User: The target is the bromodomain of BAZ1A (UniProt Q9NRL2): GGVHELSAFEQLVVELVRHDDSWPFLKLVSKIQVPDYYDIIKKPIALNIIREKVNKCEYKLASEFIDDIELMFSNCFEYNPRNTSEAKAGTRLQAFFHIQAQKL

The starting antibody Fv, numbered sequentially along its heavy (H:) and light (L:) chains, is: VH: QVQLQESGPGLVKPSQTLSLTCTVSGGSIDSGYSWHWIRQHPGKGLEWIGSIYYSGRTDYNPSLKSLVTISADTSKNQFSLKLSSVTAADTAVYYCARGPYTSDQYYMDVWGQGTTVTVSS VL: DIQMTQSPSSVSASVGDRVTITCKASQSISSYVAWYQQKPGKAPEPLIYSASYLYSGVPSRFSGSGSGTDFTLTISSLQPEDFATYYCQQANSFPLTFGQGTKLEIK

The predicted pose of the binder on its target:
């Protein structure tokens, strides 16, 4: 049901935030520091925003929650070349997420 | 639950363009996923045709690159395959599929039911 | 292109048997192998990703292992519903390629 799923969403987001490779994903990319980011990435999202959406009960289905987290990783891979620290962190955190998402 | 459904003509004449559409329901095509076309020839295995990403970027099988176009229509929640100059060798069951967008690990976690295309004069 | 070679091409086994299917890549692909089950007249269904991780809903009698070039799919106690063709797929690089399939027939 909805209440159990929302608690599970919160637990998963907390696990992602605590992961060592979460650092590129905690907050939205700064337009000042990375001026071209929002020219390339049309649907920006980050863990703090996803966590807020969980707290506000904005996810009605597990698939909606999963889609936002996948979008977060996809934006990272779209913007950052494979050999960057950001892409490598994203690869490791996404793998962790795929294991944890099996529990949903 | 995300579901994928192929549609298009089942019979195509040689030298024509094969056009197929995959309709996505229970999810959005502009979600951060990879969207794939795969075909299965009669009595043979599976062949990856190409992919389109949520960003519109595409990757194609080099063996088909000059003949294939994959495109997306987000307003209809669809992505499409066009394969030009078809021959009898293009007779197959065509599948659309979804997978997570990754840096170098491409798995298909949802498949359509498949549509049979026969190329015959 | 990375070739994926499956063996055996077919196998006939009894309910309760342990069945092992192998897949060999023509070059190292780390753990980037997926396995699919395809029943007659149906689309392939995902079983395993990243060599050893089961998708949700896949029975625990299925398991996968391997890294580098040599990979296995094991069914620990064969059930009647397991008759199908099984495909491995390398997920490492484009073009994505599949093994030729292993047809599992239940005696």
């Amino acid at each position: 049901g909805g209440v159990h799923e929302l608690s599970a969403f919160e637990q998963l987001v907390v696990e992602l935030v605590r992961h060592d490779d979460s650092w590129p994903f905690l907050k939205l990319v700064s337009k000042i520091q990375v001026p071209d980011y929002y020219d390339i990435i049309k649907k920006p999202i980050a863990l703090n925003i996803i966590r807020e959406k969980v707290n506000k009960c904005e996810y009605k289905l597990a698939s909606e929650f999963i889609d936002d987290i996948e979008l977060m990783f996809s934006n990272c891979f779209e913007y950052n070349p494979r050999n960057t620290s950001e892409a490598k962190a994203g690869t490791r955190l996404q793998a962790f997420f795929h294991i944890q998402a099996q529990k949903l | 639950q995300v579901q994928l459904q192929e549609s298009g003509p089942g019979l195509v004449k040689p030298s024509q363009t094969l056009s197929l559409t995959c309709t996505v329901s229970g999810g959005s095509i502009d979600s951060g996923y990879s969207w794939h076309w795969i075909r299965q020839h009669p009595g043979k295995g599976l062949e990856w045709i190409g992919s389109i990403y949520y960003s519109g970027r595409t990757d194609y099988n080099p063996s088909l690159k000059s003949l294939v176009t994959i495109s997306a229509d987000t307003s209809k929640n669809q992505f499409s395959l066009k394969l030009s100059s078809v021959t009898a060798a293009d007779t197959a069951v065509y599948y659309c599929a979804r997978g997570p967008y990754t840096s170098d690990q491409y798995y298909m976690d949802v498949w359509g039911q498949g549509t049979t295309v026969t190329v015959s004069s | 292109d990375i070739q994926m070679t499956q063996s055996p091409s077919s196998v006939s086994a009894s309910v309760g048997d342990r069945v092992t299917i192998t897949c060999k890549a023509s070059q190292s692909i780390s753990s980037y192998v997926a396995w699919y089950q395809q029943k007659p007249g149906k689309a392939p269904e995902p079983l395993i990703y990243s060599a050893s991780y089961l998708y949700s809903g896949v029975p625990s009698r299925f398991s996968g292992s391997g890294s580098g070039t040599d990979f296995t799919l094991t069914i620990s106690s064969l059930q009647p519903e397991d008759f199908a063709t099984y495909y491995c797929q390398q997920a490492n690089s484009f073009p994505l390629t599949f093994g030729q399939g292993t047809k599992l027939e239940i005696k």

All structures and binding changes here are computed predictions, not lab measurements.

For binding to the target, is H:Q105Y an upgrade or a downgrade?

Model: Probably a downgrade in the prediction, so the starting design stays. H:Gln105, in CDR-H3, has no stable contact with the target. Tyrosine only grazes the target's Thr91, Gln94, Ala95 and His98, so its bulk seems to buy little.

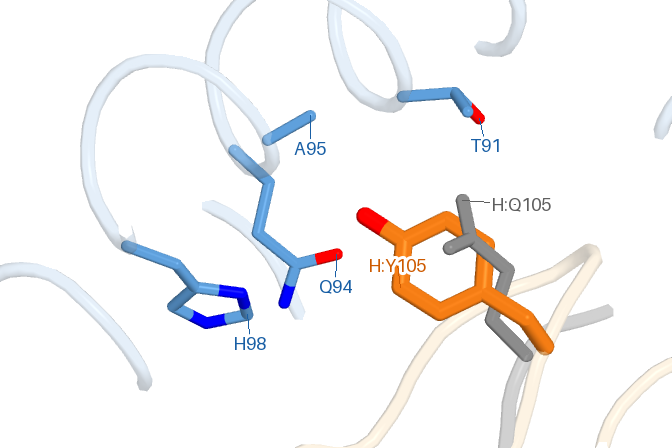
H:Q105Y beside the target's Thr91, Gln94, Ala95 and His98, with the old side chain gray, the new one orange and target residues blue. Only one of the repeated predictions is pictured each time, with dashes for its possible hydrogen bonds; only those that persist from model to model count as bonds in the text.

User: True or false: H:S34G with H:Q105H would boost affinity.

Model: True, predicted affinity goes up, and this becomes the running best. Position H:34, in CDR-H1, makes no lasting contact before or after, and H:His105 merely brushes the target's Thr91. The contacts don't explain the gain.

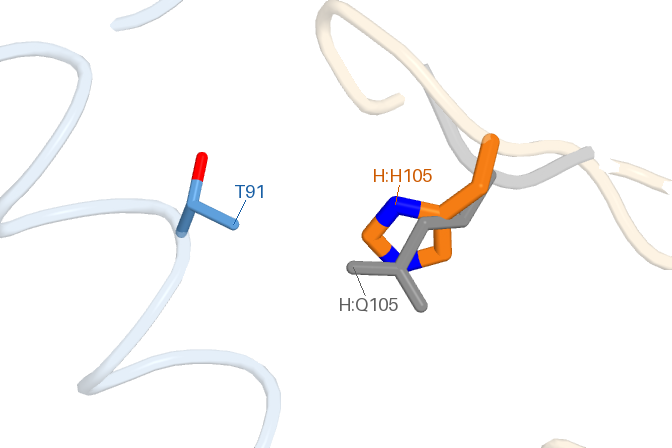
H:Q105H beside the target's Thr91.

User: Rank H:G32Q, H:T102M and L:L54N together against the running best: which binds more strongly?

Model: The running best, by a wide predicted margin. There, the backbones of H:Gly32 and L:Leu54 hydrogen-bond to the target's Ser74 and Gln102 respectively, while H:Thr102 skims its Phe77 and Gln94. The variant cannot be placed reliably. A side chain at H:32 may crowd a close backbone approach, but no mutation is isolated.

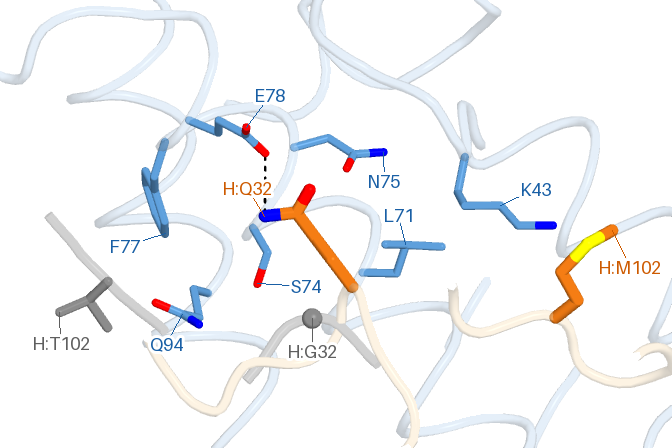
H:G32Q and H:T102M with target residues including Ser74, Phe77 and Gln94.

User: Tag the variant with H:G34S, H:Y53H and H:Y54H: better, worse or tie.

Model: A predicted tie, so the running best stays. In CDR-H2, H:Tyr54 lies against the target's Leu71 and Ser74 and hydrogen-bonds to its Ser74 and Asn75, whereas histidine only grazes Leu71 and Ser74. Hydrogen bonds to the target's Glu78 also go. New contacts may compensate, including a hydrogen bond from the previously unengaged H:53 to the target's Ser74. H:34 remains out of contact.

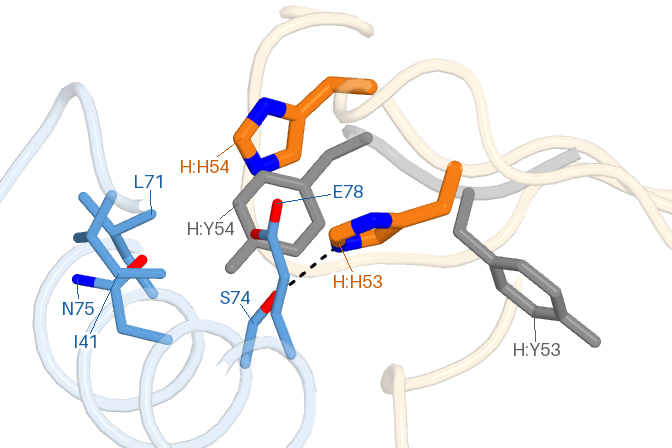
H:Y53H and H:Y54H with target residues including Leu71, Ser74 and Asn75.

User: Do H:S31Y, H:G34T and L:S31Y leave binding better or worse?

Model: Better, as modelled, and all three carry forward. H:Ser31 hardly reaches the target's Asp67, but tyrosine rests against its Lys43, Asp67, Asp68 and Leu71 and hydrogen-bonds to Asp68. A ring tipped with a hydroxyl suits this mix of hydrophobic and charged groups. The other two positions make no stable contact, making H:Tyr31 the likeliest contributor, though it isn't tested alone.

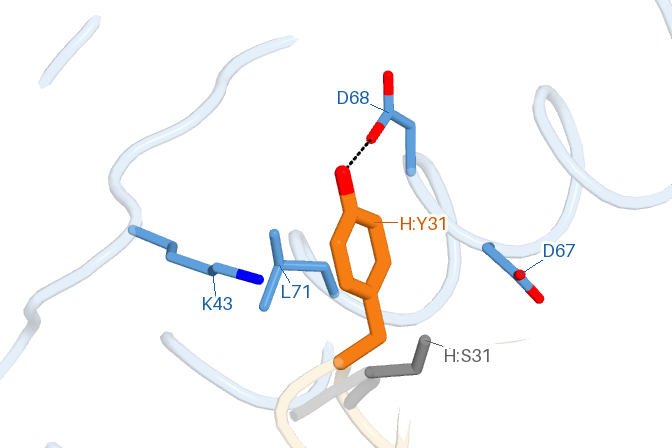
H:S31Y with the target's Lys43, Asp67, Asp68 and Leu71.

User: Would H:I29V with L:Y31S bind less well than the running best?

Model: Yes, probably less well in the prediction, so neither is kept. Neither position holds the target before or after, so the contacts leave this unexplained.

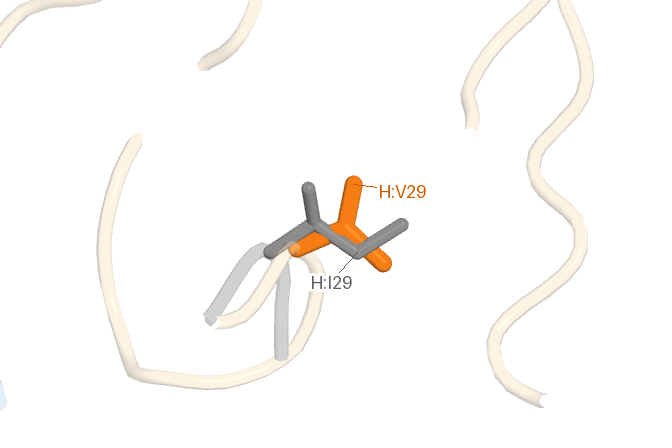
H:I29V, with no target residue near enough to draw.

User: Is the combination of H:G32Y, H:T102K and L:L54Q an upgrade or a downgrade?

Model: A large predicted downgrade, and it is dropped. The running best has backbone hydrogen bonds from H:Gly32 and L:Leu54 and a light touch from H:Thr102; the variant has no trustworthy binding pose. Different replacements at these same positions fare equally badly, suggesting that at least one needs its original residue.

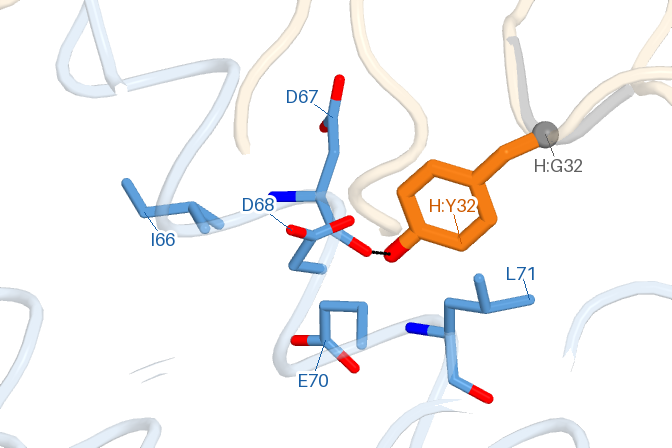
H:G32Y, with the old binder laid onto the new pose, near target residues including Asp67, Glu70 and Leu71.

User: True or false: H:G27H would boost affinity.

Model: True, computed affinity rises, giving a new running best. H:Gly27, in CDR-H1, has no target partner, while histidine leans on the target's Asp67 and hydrogen-bonds to it. Offering that carboxylate a donor plausibly explains the gain. Nearby, H:Tyr31 stops packing against that aspartate, and H:Tyr33 takes over from H:Gly32 in making a backbone bond to the target's Ser74.

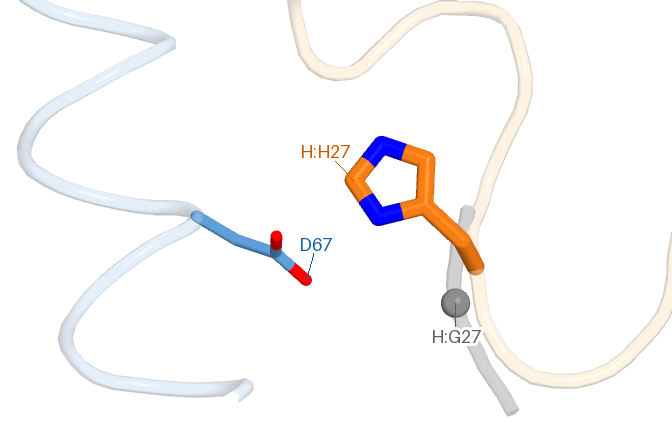
H:G27H beside the target's Asp67.

User: Which binds more strongly, the running best or a variant with H:H27G, H:H105N and L:Y31S?

Model: The running best is predicted to be slightly stronger, and it stays. Glycine gives up the H:His27 contact with the target's Asp67, H:Asn105 loses the brush with its Thr91, and L:31 stays unengaged. H:Tyr31 regains its packing against that aspartate and H:Tyr107 hydrogen-bonds to the target's His98, perhaps softening the loss.

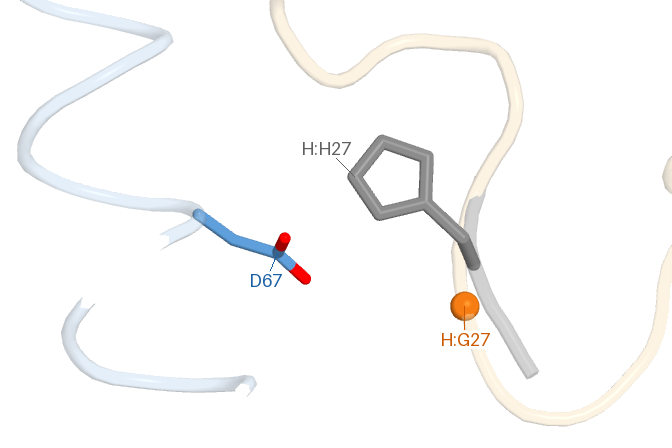
H:H27G beside the target's Asp67.

User: Better, worse or tie for H:D59E with H:S103T?

Model: A tie in the prediction, so neither is adopted. H:59 has no stable contact either way. H:Thr103 keeps serine's packing against the target's Phe77 and hydrogen bond to its Thr91, adding a backbone bond to its Arg82. Other contacts shift, including a new salt bridge from H:Arg98 to the target's Asp67, without net benefit.

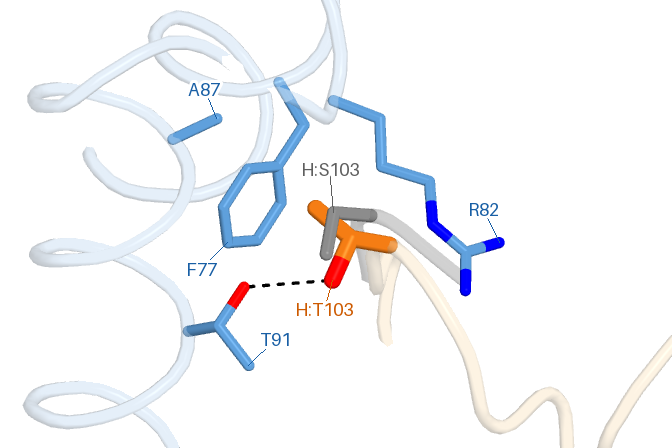
H:S103T with the target's Phe77, Arg82, Ala87 and Thr91.

User: Does H:S103T alone leave binding better or worse?

Model: Neither; modelled binding is about equal, and the running best is unchanged. Threonine retains serine's hydroxyl and contacts, and here both packs against and bonds to the target's Arg82. Losses elsewhere, such as the hydrogen bond from L:Tyr49 to the target's Gln102, may offset that.

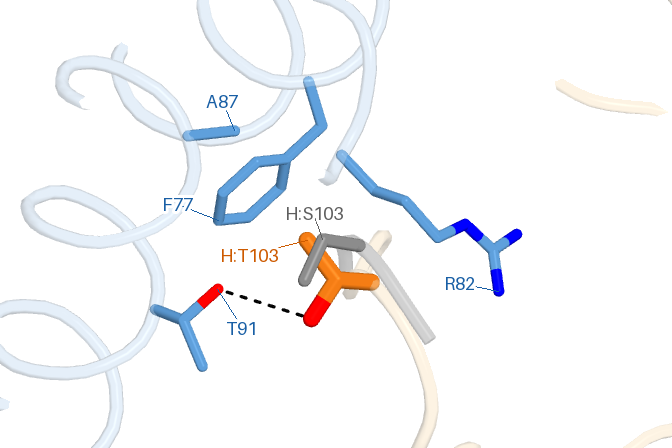
H:S103T among the target's Phe77, Arg82, Ala87 and Thr91.

User: Would H:S103T with H:H105N and L:Y32H bind less well than the running best?

Model: No, it is expected to bind better, and all three are kept. H:Thr103 again engages the target's Phe77, Arg82 and Thr91. H:Asn105 loses histidine's light contact, and L:32 has none before or after. Meanwhile H:Tyr107 packs against and hydrogen-bonds to the target's His98, and L:Tyr53 meets its Gln102. Since H:S103T alone ties, the gain seems to need at least one of the other mutations, perhaps acting through loop shape.

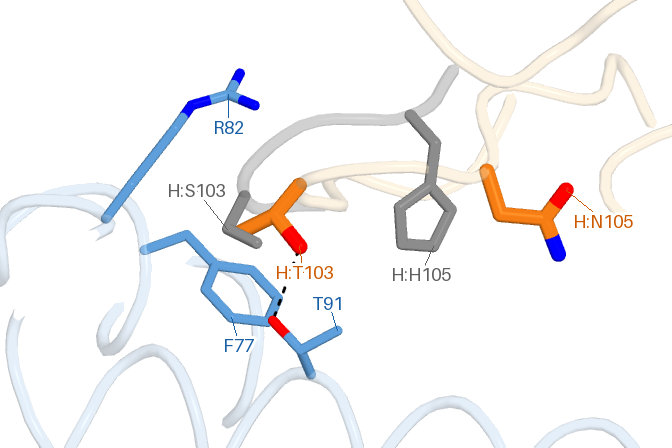
H:S103T and H:H105N with the target's Phe77, Arg82 and Thr91.

User: Is H:Y106E an upgrade or a downgrade?

Model: A predicted downgrade, so tyrosine stays. H:Tyr106 hydrogen-bonds to the target's Arg82. Glutamate could in principle pair with arginine, yet it makes no lasting contact. Neighbouring H:Tyr107 also loses hold of the target's His98, suggesting that the ring at H:106 helps position CDR-H3.

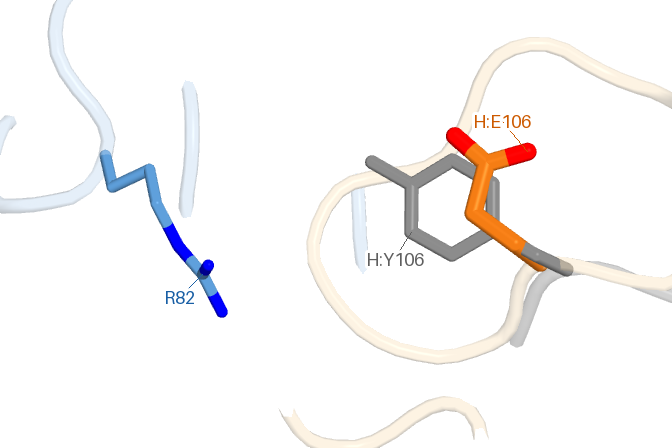
H:Y106E beside the target's Arg82.

User: True or false: H:D59E with L:Y31S would boost affinity.

Model: False; predicted affinity stays level, and this step is not kept. H:59 still has no target partner, and serine removes only a glancing contact between L:Tyr31 and the target's Ala95, so little seems to be at stake.

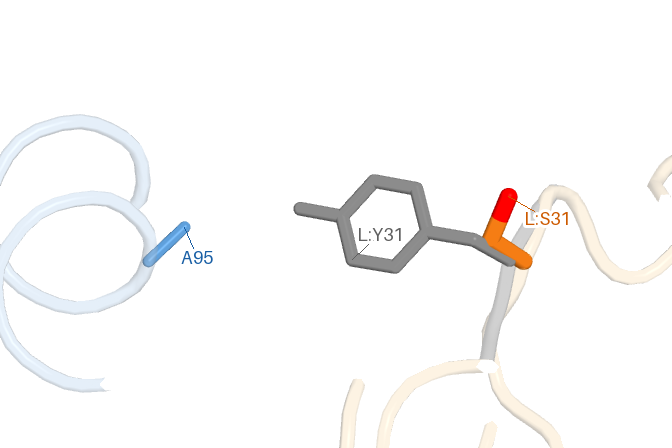
L:Y31S beside the target's Ala95.

User: Rank H:T102E against the running best: which binds more strongly?

Model: The running best is predicted to be far stronger, and it stands. H:Thr102 only skims the target's Phe77 and Gln94. Glutamate presses against the target's Gln94 and His98 and hydrogen-bonds to the latter, but H:Tyr107 loses its packing there and H:Thr103 loses its backbone bond to the target's Arg82. The longer, charged side chain may disturb the loop or be costly to bury, despite its new contacts.

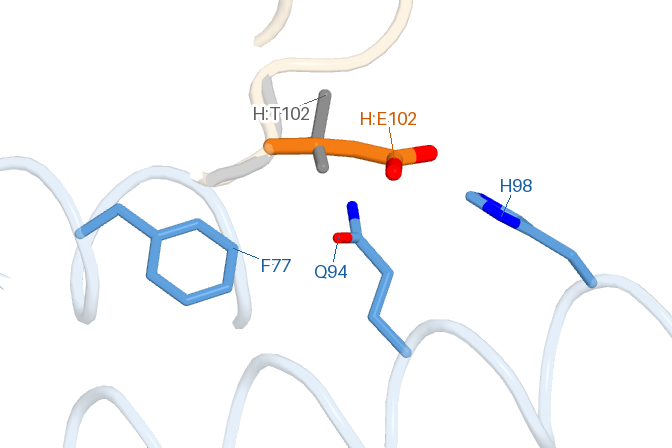
H:T102E with the target's Phe77, Gln94 and His98.

User: Which design is best overall, and what does this target want?

Model: The best carries H:G27H, H:S31Y, H:S34T, H:S103T, H:Q105N, L:S31Y and L:Y32H, and is predicted to bind far better than the start, with a confidently modelled interface: VH: QVQLQESGPGLVKPSQTLSLTCTVSGHSIDYGYTWHWIRQHPGKGLEWIGSIYYSGRTDYNPSLKSLVTISADTSKNQFSLKLSSVTAADTAVYYCARGPYTTDNYYMDVWGQGTTVTVSS VL: DIQMTQSPSSVSASVGDRVTITCKASQSISYHVAWYQQKPGKAPEPLIYSASYLYSGVPSRFSGSGSGTDFTLTISSLQPEDFATYYCQQANSFPLTFGQGTKLEIK

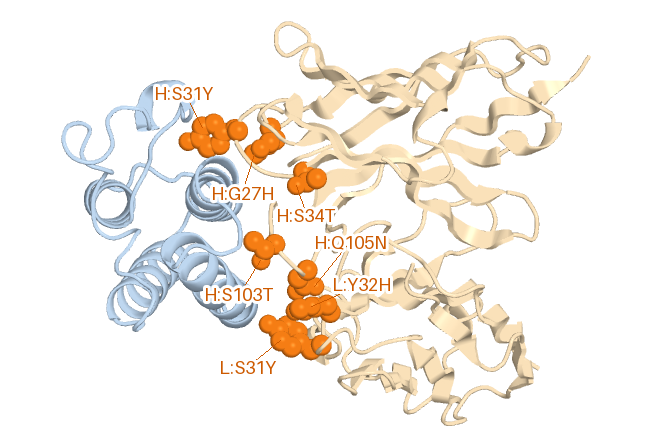
The final complex, with the target pale blue, the binder pale orange and side chains that differ from the start as orange spheres.

The predictions favor hydrogen-bonding rings and complementary charges along the target's acidic helix. H:His27, H:Tyr33 and H:Arg98 meet its Asp67; H:Tyr31 covers its Asp68 and Leu71; H:Tyr54 bonds to its Asn75; and H:Ser55, H:Arg57 and H:Tyr101 engage its Glu78. Alongside, H:Asp30 pairs with the target's Lys43.

They also favor a small hydroxyl side chain at H:103 against the target's Phe77 and Thr91, and tyrosine at H:106 for its Arg82. The rings of H:Pro100, H:Tyr107 and L:Tyr49 surround the target's His98, while L:Tyr53 covers its Ile99 and Gln102.

They disfavor glutamate at H:102 or H:106, probably tyrosine at H:105, and replacing H:Gly32, H:Thr102 and L:Leu54 together. Position H:102 looks best left small, since every variant that enlarges it is predicted to be far worse.